# Tuning an antibody against citrate pro-3S-lyase

The target is citrate pro-3S-lyase from Enterobacterales, possibly a single domain of it: MFGNNVFTRVKRSENKKMAEIAHFLKENDLSVDTTVEVFITVSRDDRLIACGGIAGNIIKCVAISESVRGEGLALTIAIIPVGRR

The starting antibody Fv, numbered sequentially along each chain: VH: QVQLQESGPGLVKPSETLSLTCTVSGGSISNYFSSWIRQPPGKGLEWIGYIFSSKYPDYNPSLKSRVTISVDTAKNQFSLNLNSVTAADTAVYYCARETYEYDDGDYLIFYMDVWGQGTPVTVSS VL: DIVMTQSPLSLPVTPGEPASMSCRSSQSLLHPFGKNLLDWYLQKPGQSPQLLIYLASNRASGVSDRFSGSGSGTNFTLKISRVEAEDVGVYYCMQYLQLPITFGPGTKVDIK

Backbone model:
Amino acid sequence: MFGNNVFTRVKRSENKKMAEIAHFLKENDLSVDTTVEVFITVSRDDRLIACGGIAGNIIKCVAISESVRGEGLALTIAIIPVGRR
Amino acid sequence: QVQLQESGPGLVKPSETLSLTCTVSGGSISNYFSSWIRQPPGKGLEWIGYIFSSKYPDYNPSLKSRVTISVDTAKNQFSLNLNSVTAADTAVYYCARETYEYDDGDYLIFYMDVWGQGTPVTVSS
Amino acid sequence: DIVMTQSPLSLPVTPGEPASMSCRSSQSLLHPFGKNLLDWYLQKPGQSPQLLIYLASNRASGVSDRFSGSGSGTNFTLKISRVEAEDVGVYYCMQYLQLPITFGPGTKVDIK
């Protein structure tokens, strides 16, 4: 699950990374929901392969590249804690 | 308050497909993990798999070739299909969903807190 | 697969006395962000499992303060400070750090 994957916490204020997330979501027929406070991204070989966003107590905006589905990345994203204070 | 209830036939013949449904009330299936777990008589618990947000299933490798988990969003239900059953598939089948809470450090975390009552399934000729 | 083991498999107890059981994992359950992804469940006779402890040490809502969880990495302990008759059942630990999600074999708690 954690092999050559790089996990990154991305705040809304990180404009360059947020633009990459927005592009990735669009490729998966999604858009950045304005209620999402932070994203978790998964990269492999410097390419974004999955992401998910946290909005209050809900996980939203989850996209997983077709080539890596079935690898448990949905769970991996959901179990990464997000600090608020 | 979210509640889960399993339904389906209690007896399935060998080589046939076991089909179960979990009905979710008081909450949504969208943006949650919808999970199936089973327990053979007198034995421990075995995770079968989940489907996240109707889109992203993951399965126990021991069952992956025979199992499908799917969602009917209109009915607020998710289902388990297990093909080619044998006596080894005799078990109580549970559905479950995660709950999100903030911990002491104000971190959003999840754990699988909401379980159905379980439905016994016997595989016998 | 992360293999979960529990000891003892059978734990006869006397009401009013403390009880302790352990869970061990074949790999560390410590998530890179600092939490142990280990939960404890109680399955009372004839019932579905119910969550007792999440993230190794946190009591679930409505769970008596007689229950406490501790440990980190590969070794975890569940303690009952004063056993009551309603505590009878099988106690399972579960890891969800990686797939497949796996449970321990259970510790069956019975009144002597």

All structures and binding effects described here come from computation, not from experiment.

## The VH loops over the target's helix and strand

VH F52G+I109F+F110M is predicted to be very harmful compared with the starting design, our initial baseline. In that design, VH Phe52 in CDR-H2 rests against target Ile59, Val62 and Ala74. In CDR-H3, Phe110 covers the target's helical Leu75 and Ile79, while Ile109 has no stable contact. The variant cannot be placed reliably on the target, so its contacts are unknown. Removing a ring from a hydrophobic patch is a plausible cause, but the three mutations cannot be separated.

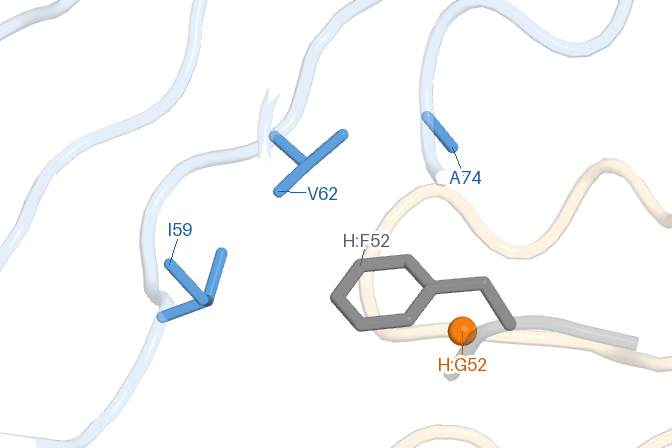
VH F52G beside target Ile59, Val62 and Ala74, with the old side chain in gray, the new one in orange and the target's residues in blue. In every panel, a dashed line is a polar contact in that particular model; the description keeps to bonds found in a majority of the models.

With VH F52Y+Y102G+F110P, predicted binding is essentially unchanged, and the baseline stays. VH Tyr52 keeps a ring against target Val62 and Ala74 and hydrogen-bonds to the Ile59 backbone. VH Pro110 still offers a nonpolar surface, now to target Ala78 and Ile79. VH Gly102, in CDR-H3, gives up the tyrosine's packing and hydrogen bonds with target Gly56 and Arg84. Either those contacts matter little or the other mutations compensate.

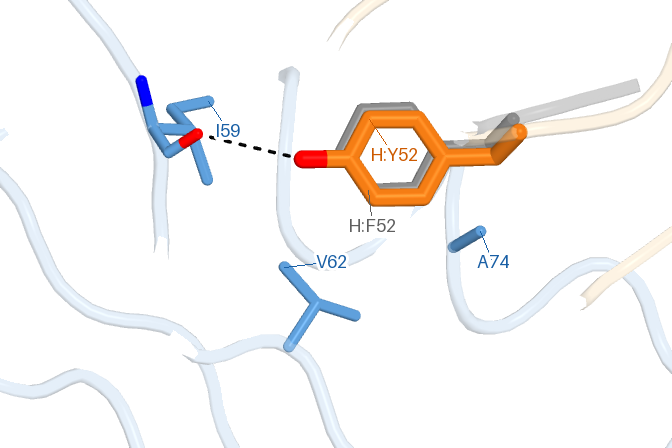
VH F52Y with target Ile59, Val62 and Ala74.

VH Y102Q alone is predicted to be harmless, though no advance on the baseline. The glutamine holds none of the tyrosine's contacts, and VH Phe52 loses touch with target Ile59. This suggests that VH Tyr102 contributes less than its hydrogen bonds imply.

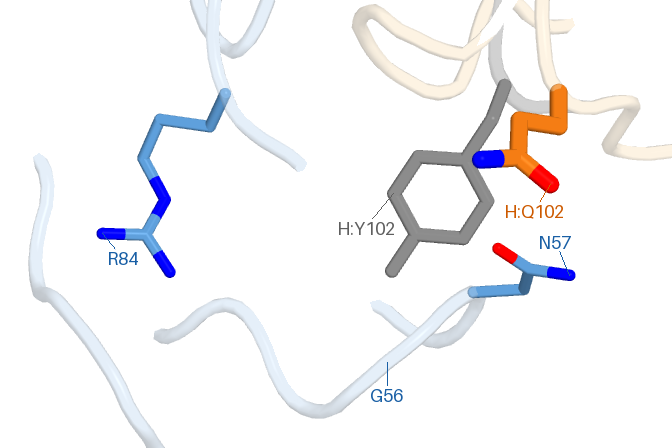
VH Y102Q near target Gly56, Asn57 and Arg84.

## CDR-L1 and the neighboring VH loops

VL H31N is predicted to be helpful and becomes the baseline. VL His31, in CDR-L1, lies against target Ile79 and Ile80, whereas the smaller asparagine meets target Phe2. Elsewhere, VH Tyr50 loses its hydrogen bond to the target's Leu75 backbone, and VH Phe52 leaves target Ile59. A compact, neutral side chain may fit this hydrophobic corner better, although the contacts alone do not explain the gain.

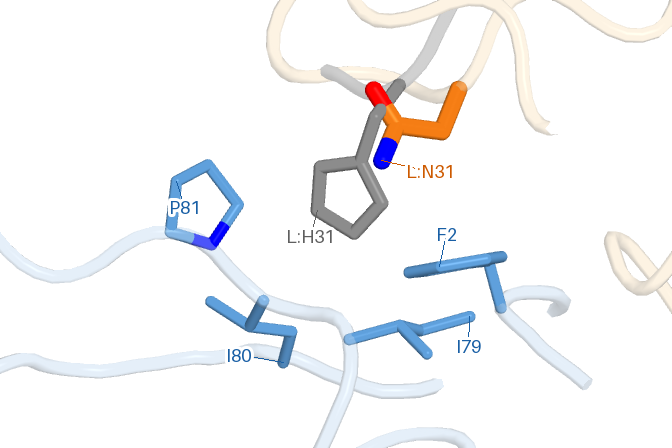
VL H31N among target Phe2, Ile79, Ile80 and Pro81.

Predicted binding is about unchanged by VH Y107R, which is set aside. VH Tyr107, in CDR-H3, lies along target Pro81, Val82 and Gly83, but the arginine finds no lasting partner. Its neighbor VH Asp106 also loses a backbone hydrogen bond to target Arg84 and contact with Arg85. The ring appears dispensable.

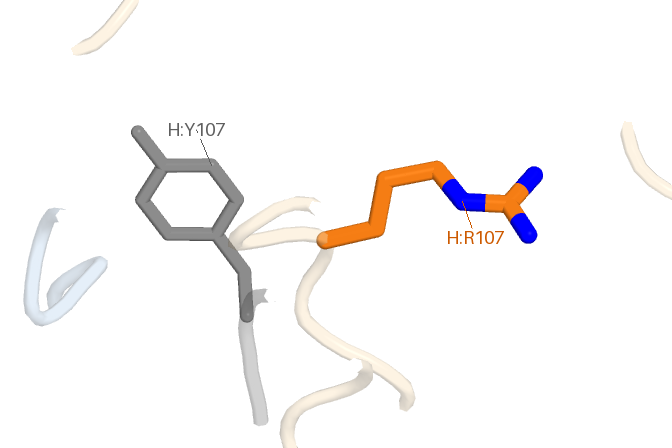
VH Y107R, with the old binder overlaid on the new pose and no target residue close enough to draw.

VH Y56W+Y100F with VL F33Y reduces predicted binding, so the baseline holds. Like the tyrosine before it, VH Trp56 in CDR-H2 hydrogen-bonds to the target's Val62 backbone and contacts Val62, Ala63, Ile64 and Arg69. VH Phe100, in CDR-H3, keeps target Ile59 and adds Ala78. VL Tyr33, in CDR-L1, stays on target Ile80 and Pro81. Contacts shift elsewhere, with VH Phe52 trading target Ala74 for Ile59, but none clearly explains the decline. Even swaps between aromatic residues can carry a cost.

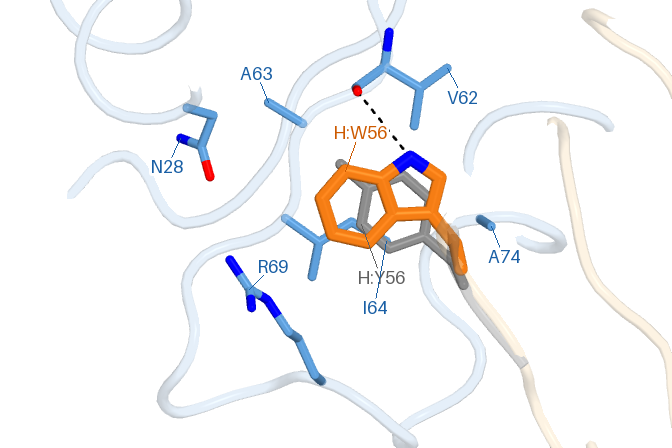
VH Y56W beside target Val62, Ala63, Ile64 and Arg69.

## CDR-H3 and its surroundings

VH Y107S is predicted to be harmless and does not displace the baseline. Of the tyrosine's partners, serine keeps only target Pro81, while VH Asp106 gains a salt bridge to target Arg84. Since arginine is tolerated too, VH position 107 seems to demand no particular size or chemistry.

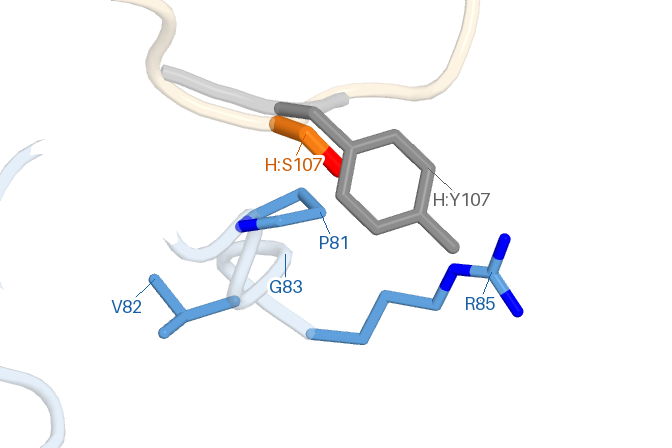
VH Y107S alongside target Pro81, Val82, Gly83 and Arg85.

VH Y102K likewise leaves predicted binding roughly unchanged and is not kept. The baseline tyrosine hydrogen-bonds to the target's Gly56 backbone and contacts Gly56, Asn57 and Arg84, whereas lysine only grazes Gly56 and Asn57. Together with the glutamine and glycine results, this points to a permissive position.

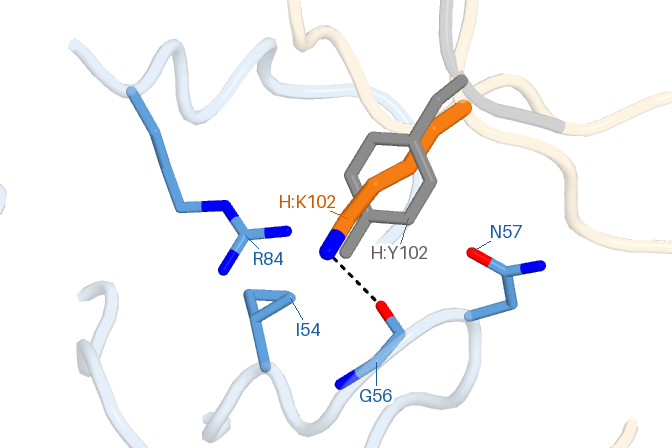
VH Y102K near target Ile54, Gly56, Asn57 and Arg84.

Predicted binding is improved by VH S54G+G105A, and both mutations enter the baseline. Neither position, in CDR-H2 and CDR-H3 respectively, touches the target consistently before or after. Nearby, VH Asp106 leaves target Arg85 for a salt bridge with Arg84, and VH Leu108 gains a backbone hydrogen bond with target Val82. Glycine permits more backbone conformations and alanine fewer, so the pair may act through loop shape, with their separate shares unknown. The salt bridge is probably not the whole explanation, as it also appears with VH Y107S.

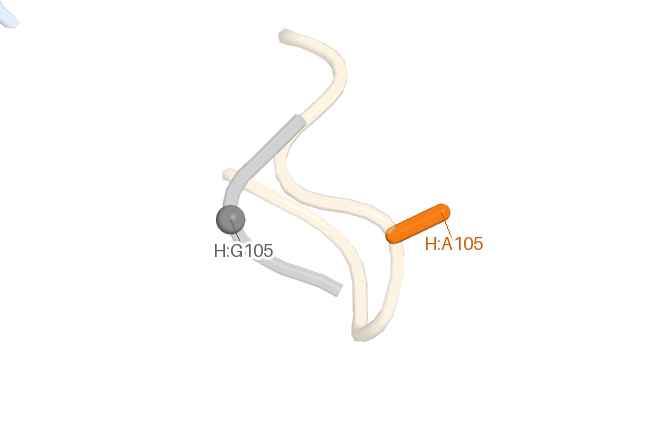
VH G105A, with the old binder overlaid on the new pose and no target residue within drawing range.

## The rim of the interface

VL K35V is predicted to be harmless, and the baseline remains as it is. VL Lys35, in CDR-L1, leans on target Pro81, which the shorter valine only brushes. Neither the lysine's reach nor its charge seems necessary.

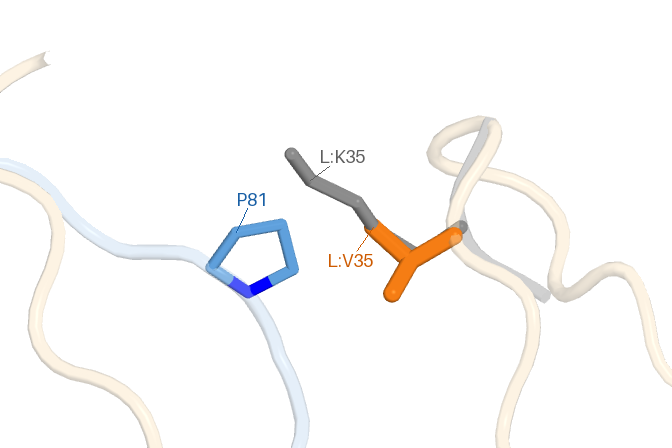
VL K35V next to target Pro81.

For VH S53N+I109V, predicted binding is again about unchanged, and the pair is not adopted. Neither position makes a stable target contact with either residue. VH Tyr56 gains a hydrogen bond to the target's Ile64 backbone while VH Phe52 loses target Ala74, with no evident net effect.

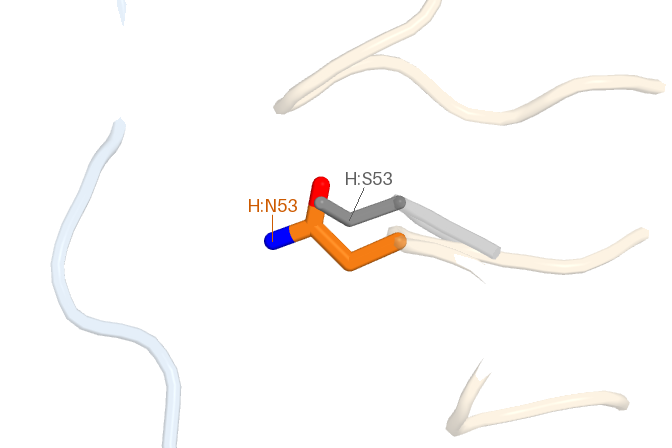
VH S53N, with no target residue near enough to draw.

## Side chains facing the target's hydrophobic surface

VH N31I with VL F33L greatly reduces predicted binding and is rejected. VH position 31, in CDR-H1, shifts from target Lys60 to Ile58. VL Phe33 spans target Phe2, Ile80 and Pro81, but leucine reaches only Pro81. VL Asn31 also leaves target Phe2, and VH Leu108 loses its backbone bond to target Val82. A broad ring may bridge this patch in a way that leucine cannot, though the VH mutation could share the blame.

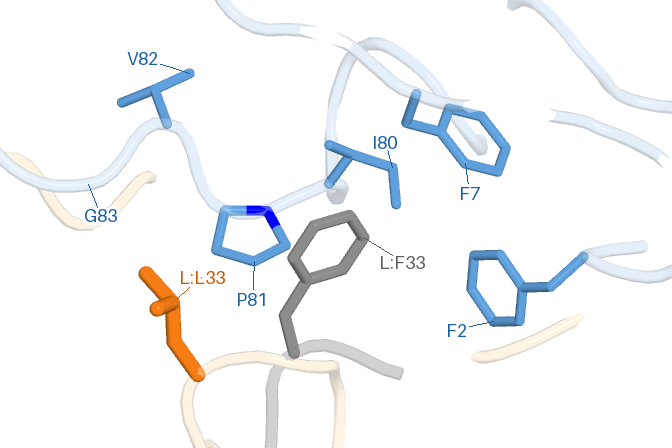
VL F33L beside target Phe2, Phe7, Ile80 and Pro81.

VH Y32S+Y56N with VL F33Q is also predicted to be very harmful, leaving the baseline in place. VH Ser32, in CDR-H1, loses only a glancing contact with target Ile58. VH Asn56 keeps target Ile64 but gives up Val62, Ala63, Arg69 and the backbone hydrogen bond. VL Gln33 retains only target Pro81. Small or flexible polar groups probably cover these surfaces poorly, but no single mutation is isolated.

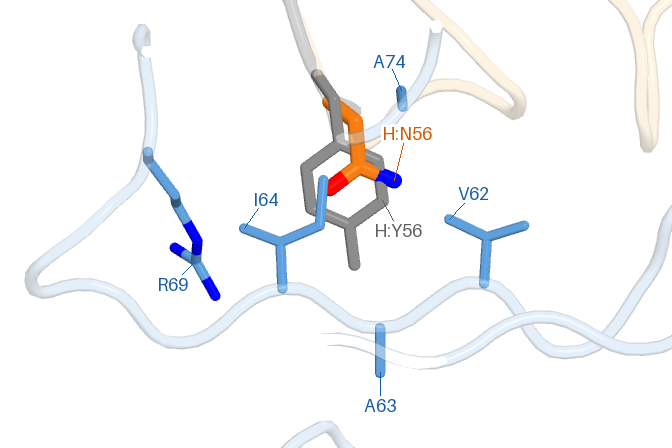
VH Y56N with target Val62, Ala63, Ile64 and Arg69.

VH F110Y is predicted to be harmless and is not carried forward. Tyrosine keeps the phenylalanine's contacts with target Leu75 and Ile79 and adds Ala78. The helix apparently accommodates the hydroxyl without rewarding it.

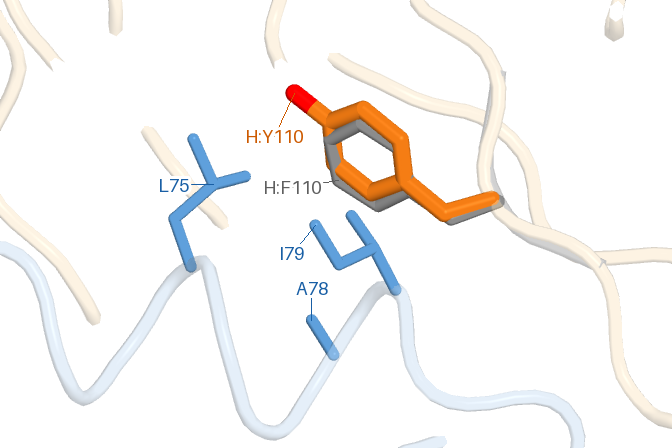
VH F110Y against target Leu75, Ala78 and Ile79.

VH I109V with VL K35V+Y96F improves predicted binding and becomes the baseline. VH position 109 still has no stable contact, and VL Val35 loosens the lysine's contact with target Pro81. VL Phe96, in CDR-L3, sits on target Ile79 as the tyrosine does. VH Asn31 gains target Ile58 and Ile59, and VH Phe52 regains Ile59, while VH Tyr102 loses target Asn57 and VH Leu108 loses Ile54. Dropping a hydroxyl beside an isoleucine could help, and both valines appear in earlier variants without benefit. Still, VL Y96F is never tested alone, so the credit belongs to the combination.

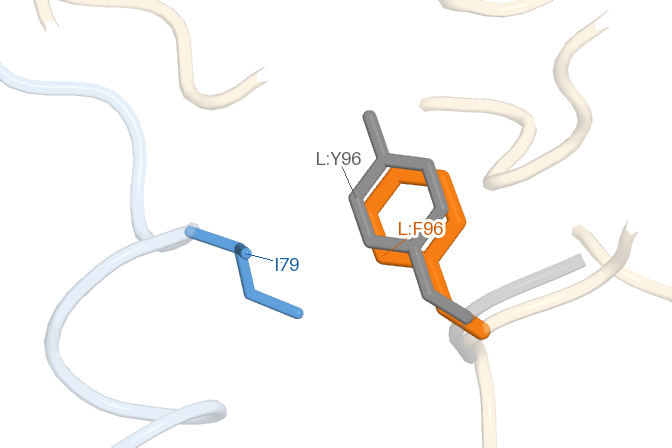
VL Y96F against target Ile79.

## What the target wants from a binder

The best design carries VH S54G+G105A+I109V and VL H31N+K35V+Y96F. Its predicted binding is greatly improved over the start, and its interface is modelled with confidence.

Its sequence is: VH: QVQLQESGPGLVKPSETLSLTCTVSGGSISNYFSSWIRQPPGKGLEWIGYIFSGKYPDYNPSLKSRVTISVDTAKNQFSLNLNSVTAADTAVYYCARETYEYDDADYLVFYMDVWGQGTPVTVSS VL: DIVMTQSPLSLPVTPGEPASMSCRSSQSLLNPFGVNLLDWYLQKPGQSPQLLIYLASNRASGVSDRFSGSGSGTNFTLKISRVEAEDVGVYYCMQFLQLPITFGPGTKVDIK

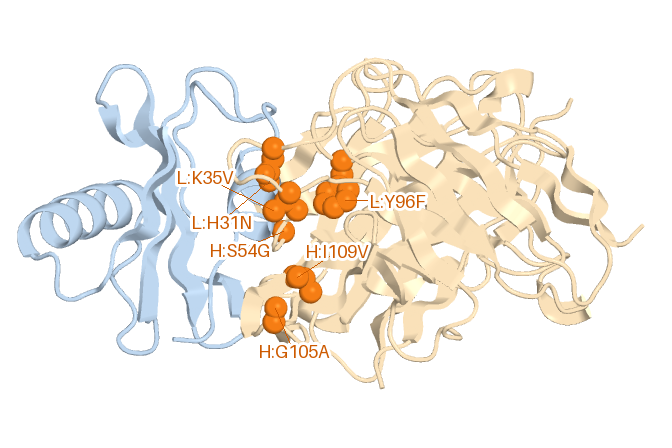
The whole final complex, with the target in pale blue, the binder in pale orange and the side chains that differ from the start as orange spheres.

The predictions favor nonpolar cover for the target's Ala74, Leu75, Ala78 and Ile79 helix, supplied by VH Phe33, Tyr50 and Phe110 and VL Leu37 and Phe96. Of these, only VH 110 and VL 96 are varied. Around the helix, they favor a ring at VH 52 over target Ile59 and Val62, tyrosine at VH 56 along the Val62 loop, and phenylalanine at VL 33 against Ile80 and Pro81. A small amide is preferred to histidine at VL 31, near target Phe2.

VH Gly54 and Ala105 are favored as a pair, perhaps for loop shape, while VH Asp106 and Leu108 make backbone hydrogen bonds with target Arg84 and Val82. VH 102, VH 107 and VL 35 tolerate quite different side chains.

The predictions argue against removing the rings at VH 52, VH 56 and VL 33. At the latter two, even other aromatics appear in a variant with reduced predicted binding. These cautions all rest on combined mutations, so each position's individual importance remains an inference.